Substitutions in an antibody Fv against a DUF2958 protein

We began with an antibody Fv modelled against a DUF2958 domain-containing protein from Acidobacteriota. All structures and binding effects here came from computation, not from laboratory measurement.

The target sequence: MQLLTGELRASIPRLYSQEHVRLDERIVHAKFFFPAGNWTWFVTEGEEEDRDYRMFGFVIGFEEEWGYFSLNELESISAHGWTVERDIHFEPGKFADVIESFRKERGL

The starting design: VH: QVQLKESGPGILQPSQTLSLTCSFSGFSFLKGFMGFSWIRQPSGKGLEWLAHIRWDNKEYYNPSLKSRLKISKDTSNNQVFLKITSVDTADTATYYCVQRTGAYWGQGTSVTVSS VL: DIVLTQSPGSLAVSLGQRATISCRASESVLGFAFDSLHWYQQKPGQPPKLLIYRASIRQSGIPDRFSGSGSRTDFTLTINPVEADDVATYYCQQSLDGRSTFGAGTKLEIK

A model of the two together, with the target as the first chain:
């Protein structure tokens, strides 16, 4: 499936545009997940970079970490016929609210 | 399935630099998001975390050893490295490489610093 | 740094009974989404093996008789029922904010 639609490219704020906004107040615009690996990526900022798209957001895997990652990195993930997917039901919202809902869905 | 193997000098003398290599094989399906740690364990003692390198290359170090440690990785050659400068006998331990996408541990490599 | 205090240092448990191991952190290990607290089993001559990560999630291939609970500063590993293969030393680890510390370990024996 297409991870980064034209609509998302147009709506996601550029990298570094929210330096003075607290992380928990930043808007999450997209959620990607890997069905086979229990990994989730929440995107708050992004920008075209050469033949790639560089993002900043919150990564939940073995650890939870704010950081940078790219569309090419996400598209390279494949195991046993599974690939990274975009949550088509995800609605943009403040990180604090998004993460609270994520925790509730998983009984945390 | 990811496998990790540590290699090092086995024995070295005080004041030398310890260089460790972790070679990994098999591919994690998350290879662009692999993070690695070095952890050591003196014989009969507990585990001591030394350093971590994130998938995005950010580095973290044990504060009590920070000035002596350098972690790095070369994921294109499936390797992670640790250097420890100015070793002494307290650095004698088994050294482990750990891939944290699934907490996969190597078998460890024994290092002895003899006077 | 966050200090992890494990208790007891050792315990002996009869086969088929419950073992409970405590790990207390000097500061909360709760991140935005979960507690960054992990449990390992180590047998002599072997590397540690991950049992539980993020306080309560069982690693793939780990029997359901291993479970983790707790939050923020107080965590528990429960082994129920204890089997002979469970003789080992158990460690907790925190990894909040990229740095890490380990507990001193708890040795489990069969009595």

Numbering runs sequentially along each chain; binder residues carry VH or VL, and all others are the target's. At the start, the first VH loop lay over a hydrophobic patch around W39, while the second met the strand running from E65 to Y68. The first VL loop rested against F58, I60 and F95, and both chains surrounded F62 and E63.

1. VH G32->P was predicted to bind more tightly than the start. The glycine had only grazed E73, whereas the proline ring settled against that helical residue. Proline also restricts the backbone, which may have steadied the loop. Although VH R54 lost its salt bridge to E65, this mutant became the running best.

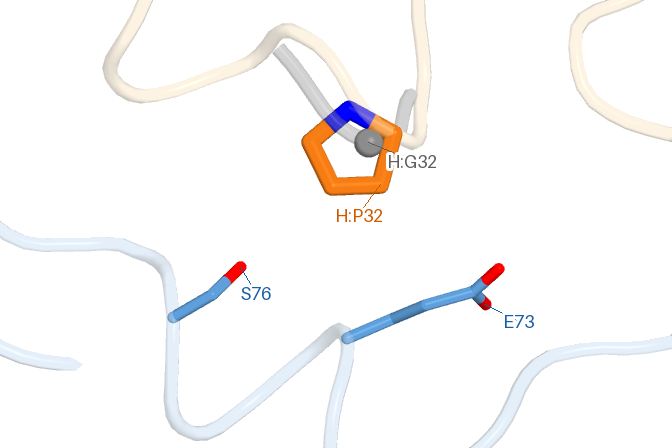
VH G32->P beside E73 and S76, with the old side chain gray, the new one orange and target residues blue. In every panel, a dashed line is a polar contact in that particular model; the description keeps to bonds found in a majority of the models.

2. VH D56->Q + VH A103->G + VL R99->L also gave tighter predicted binding, and all three were kept. The aspartate had hardly reached the target; glutamine lay against G67 and hydrogen-bonded to E65 and the Y68 backbone. VH R54 regained its E65 salt bridge. VH G103 gave up a faint contact with F62, and VL 99 made no lasting contact either way. Removing a negative charge near E65 plausibly helped, though no substitution was tested alone.

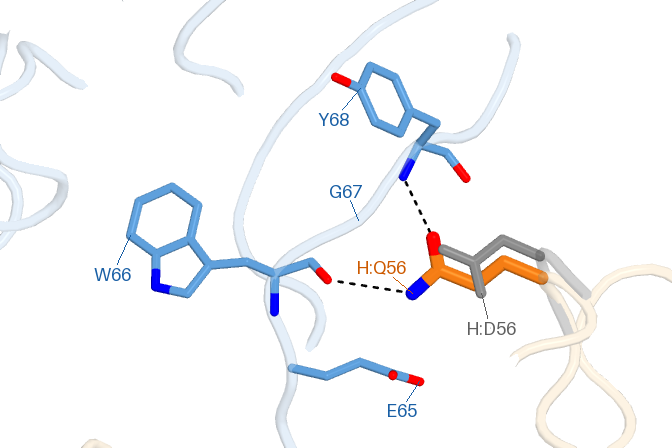
VH D56->Q with target E65, W66, G67 and Y68.

3. With VH F33->D, the Fv was predicted to bind far more weakly than the running best. The phenylalanine had nestled among W39, W41, F69, E73, L74 and I77. Aspartate touched only W39, and neighbouring VH residues lost contacts too. A short, charged side chain presumably left this hydrophobic pocket unfilled and was costly to strip of water.

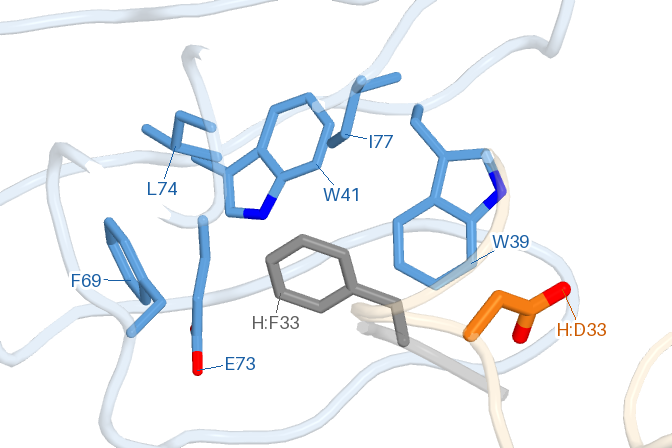
VH F33->D among target W39, W41, F69, E73, L74 and I77.

4. VH F29->Q left predicted binding essentially unchanged and was not kept. Glutamine retained the contact with A79 but lost the one with target F34, while VH L30 picked up W41. An aromatic ring was apparently dispensable here.

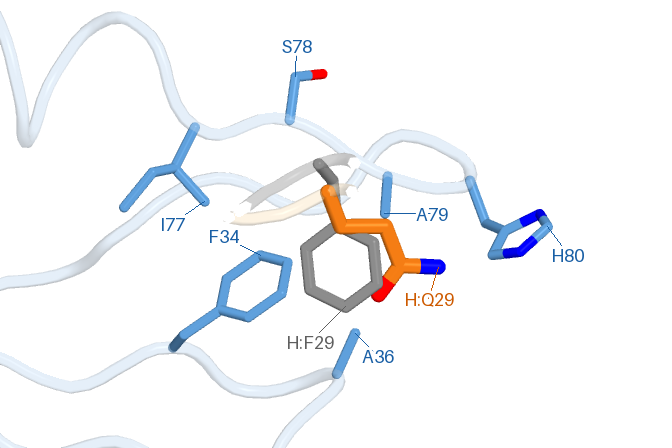
VH F29->Q near target F34, I77 and A79.

5. VH F33->Q + VH W55->F was predicted to bind much more weakly. VH Q33 touched W39 and V59 and hydrogen-bonded to the Y68 backbone, but abandoned the rest of the pocket. The tryptophan had covered V59, E65, Y68 and F69, with a hydrogen bond to E65; its replacement touched just Y68 and E73. Given mutant 3, losing VH F33 was probably a major cause, though both substitutions could have contributed.

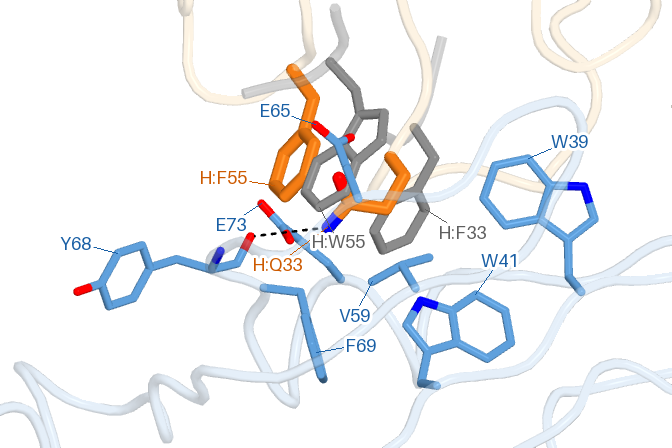
VH F33->Q + VH W55->F with target W39, W41, V59, E65, Y68, F69 and E73.

6. For VL S95->A, predicted binding was about the same, and the running best stood. The serine by now only brushed E63, and alanine made no persistent contact, so there was seemingly little to lose.

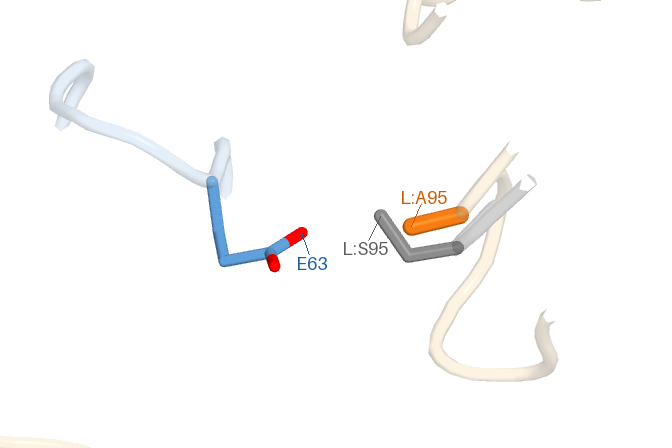
VL S95->A beside target E63.

7. VH R54->N + VH W55->L + VL Y53->F was predicted to bind more weakly. The arginine had formed salt bridges to both E63 and E65, where asparagine offered a hydrogen bond to E65 alone. Leucine touched only E65, and VL F53 stayed against F62 but lacked the hydroxyl that had bonded to N38. Losing a positive charge between two glutamates was a likely cost, inseparable from the other losses.

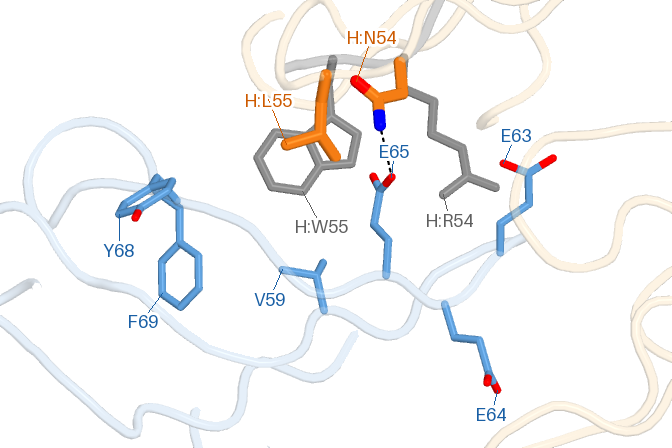
VH W55->L + VH R54->N with target V59, E63, E65, Y68 and F69.

8. The pair VH L30->N + VL A33->P was predicted to bind far more weakly, and could not be placed reliably on the target. The leucine had touched W39 and I77. The alanine had fitted against I60, I99 and F102, with its backbone hydrogen-bonded to E64. Proline lacks a backbone NH and might have broken that bond, but without a trustworthy structure this remained conjecture.

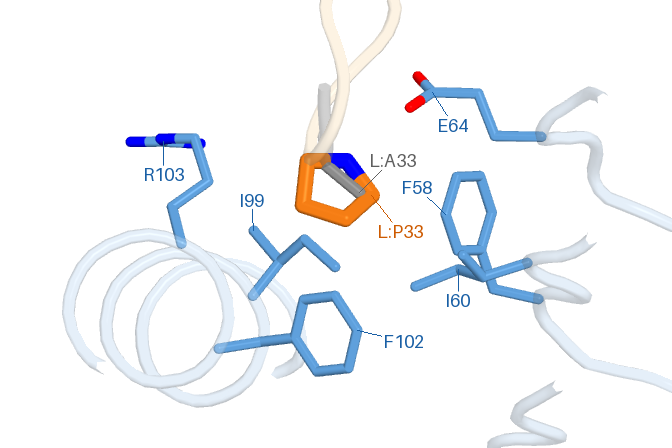
VL A33->P, laid onto the earlier design's pose, with target I60, E64, I99 and F102.

9. Much weaker binding was also predicted for VH F29->N + VL A33->N. VH N29 kept A79 and lost target F34. VL N33 held the backbone bond to E64, added another hydrogen bond to it and still touched F102, but lost I60 and I99. Since glutamine had been tolerated at VH 29, suspicion fell on the polar group in the hydrophobic niche at VL 33, though that substitution was not isolated.

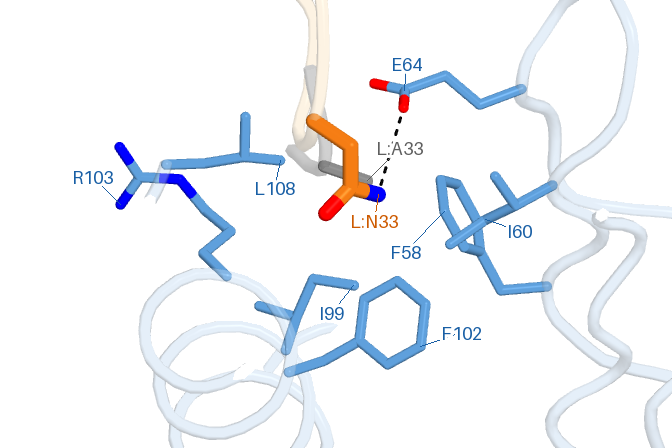
VL A33->N with target I60, E64, I99 and F102.

10. VH P32->N + VL F34->W + VL R54->W was predicted to bind far more weakly. Asparagine only skimmed E73 and S76, giving up the proline's snug contact. VL W34 kept I60 and its backbone bond to E64, but shifted from E63 and E64 toward F102, R106 and L108. VL W54 spread along I60 to E63, exchanging the arginine's backbone bonds to N38 and G61 for one to F62. The broader contacts did not explain the decline; the bulky rings may have fitted poorly, or the proline may have been missed.

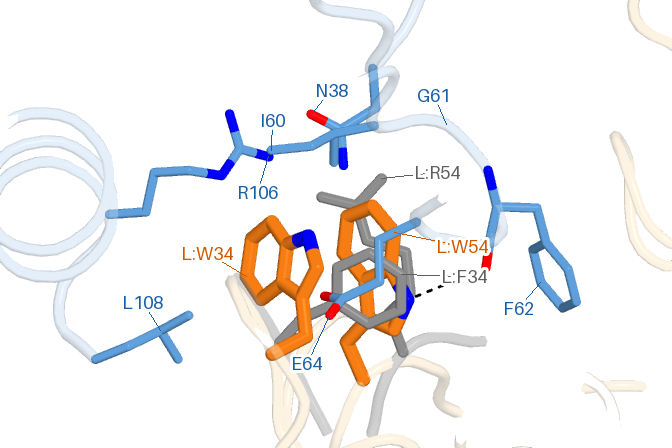
VL F34->W + VL R54->W with target N38, I60, G61, F62, E64, R106 and L108.

11. VL F32->Y made no appreciable difference to predicted binding and was set aside. Tyrosine sat against F58 and F95 as phenylalanine had, with the same backbone bonds to E64 and R103. The added hydroxyl found no partner on the target.

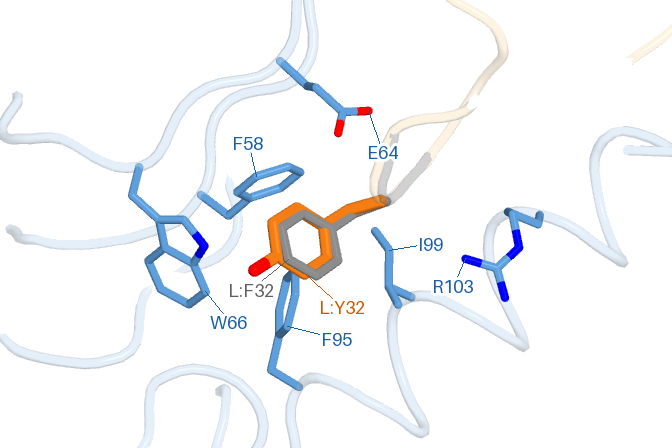
VL F32->Y with target F58, E64, F95 and R103.

12. VH R100->I + VL F32->L was predicted to bind more tightly and became the running best. Isoleucine kept the contact with F62 but surrendered the salt bridge to E63, which instead gained a hydrogen bond from VH H52. Leucine preserved the phenylalanine's contacts, backbone bonds included. Elsewhere, VH W55 lost F69 and VL A33 lost I99. These contacts did not clearly account for the gain, but suggested that neither the salt bridge nor the ring was essential.

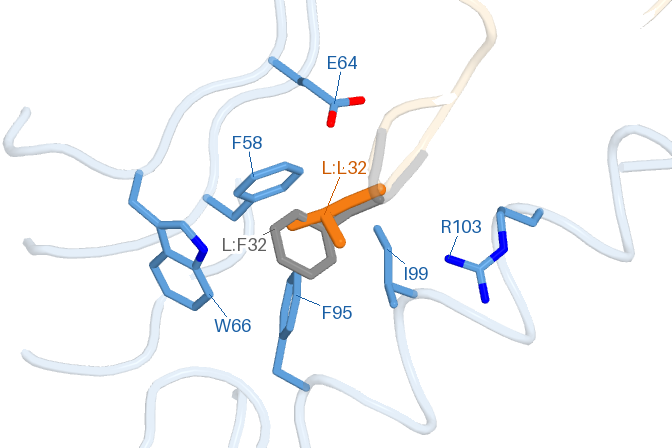
VL F32->L with target F58, E64, F95 and R103.

13. Predicted binding weakened with VH W55->M + VH Q56->N + VL Y53->I. Methionine kept V59 but lost Y68. Asparagine, one carbon shorter than glutamine, still bonded to E65 but no longer reached G67 or the backbone of W66 and Y68. Isoleucine retained F62 without the hydrogen bond to N38. Each substitution shed something, so the cost may have been shared.

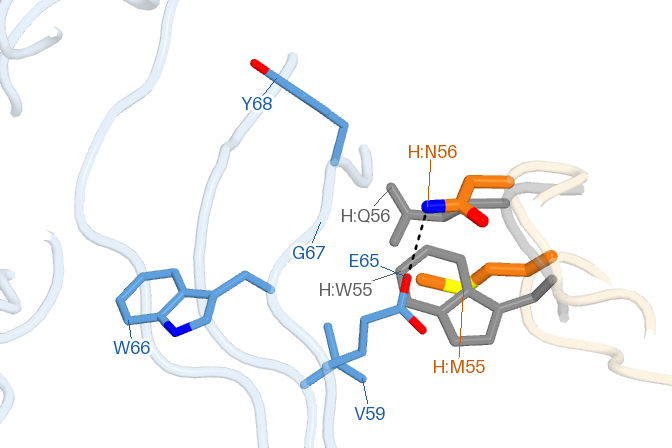
VH Q56->N + VH W55->M with target V59, E65, W66, G67 and Y68.

14. The mutant VH G35->S + VH W55->R was predicted to bind more tightly, and took over as the running best. Serine supplied a hydrogen bond to E63, where glycine had made no lasting contact. Arginine traded the tryptophan's packing against V59 and Y68 for a salt bridge to E73 and a bond to the Y68 backbone. VH Q56 lost its hold on E65, W66 and G67. Both new side chains suited this acidic surface, and either might have driven the gain.

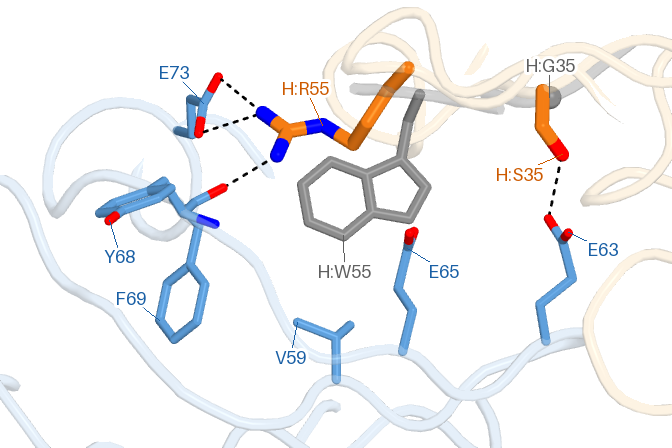
VH W55->R + VH G35->S with target V59, E63, E65, Y68 and E73.

15. VH R54->S + VL G31->F + VL F34->I was predicted to bind far more weakly, with no dependable placement of the Fv. The arginine had bridged E63 and E65, the glycine had lightly touched E64 and R103, and the phenylalanine had lain against I60, E63 and E64. Lost salt bridges or crowding in the VL loop were possible causes, but there were no reliable new contacts to judge by.

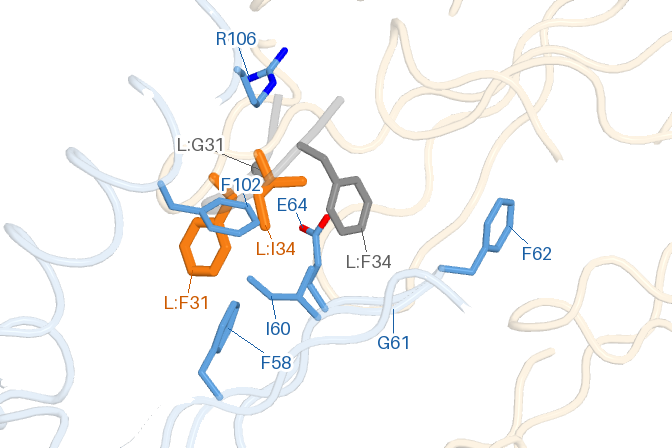
VL F34->I + VL G31->F with target I60, G61, F62, E64 and F102.

Mutant 14 was the best overall, predicted to bind far more tightly than the start, with a confidently modelled interface. It carried VH G32->P + G35->S + W55->R + D56->Q + R100->I + A103->G, and VL F32->L + R99->L.

The final design: VH: QVQLKESGPGILQPSQTLSLTCSFSGFSFLKPFMSFSWIRQPSGKGLEWLAHIRRQNKEYYNPSLKSRLKISKDTSNNQVFLKITSVDTADTATYYCVQITGGYWGQGTSVTVSS VL: DIVLTQSPGSLAVSLGQRATISCRASESVLGLAFDSLHWYQQKPGQPPKLLIYRASIRQSGIPDRFSGSGSRTDFTLTINPVEADDVATYYCQQSLDGLSTFGAGTKLEIK

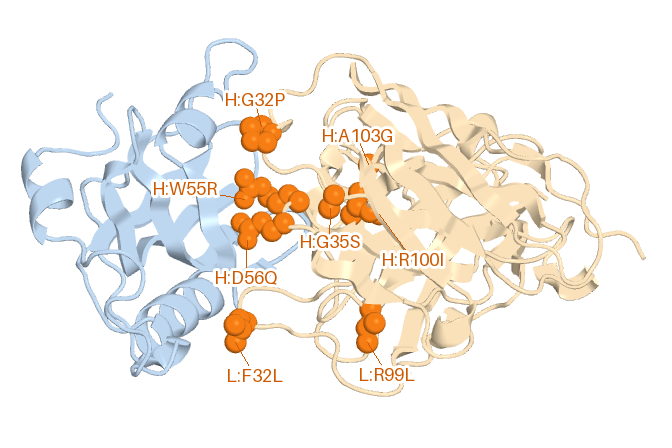
The whole final complex, with the target pale blue, the binder pale orange and side chains that differ from the start as orange spheres.

So what did this target want? The predictions favored a large hydrophobic side chain, phenylalanine, at VH 33 in the W39 pocket, with proline beside it at VH 32. Along the acidic stretch of E63, E65 and E73, they favored designs with arginines at VH 54 and 55, serine at VH 35 and glutamine at VH 56. Near F62, the best design had isoleucine at VH 100 and tyrosine at VL 53, which also bonded to N38. In the first VL loop, leucine or an aromatic ring served at position 32, followed by alanine and phenylalanine, with the backbone bonded to E64. VH 29 and VL 95 tolerated glutamine and alanine, respectively.

The predictions argued most clearly against a charged or polar residue at VH 33. On evidence from combined substitutions only, they also discouraged removing VH R54 or VL Y53, putting proline or asparagine at VL 33, and adding bulky rings at VL 31, 34 or 54.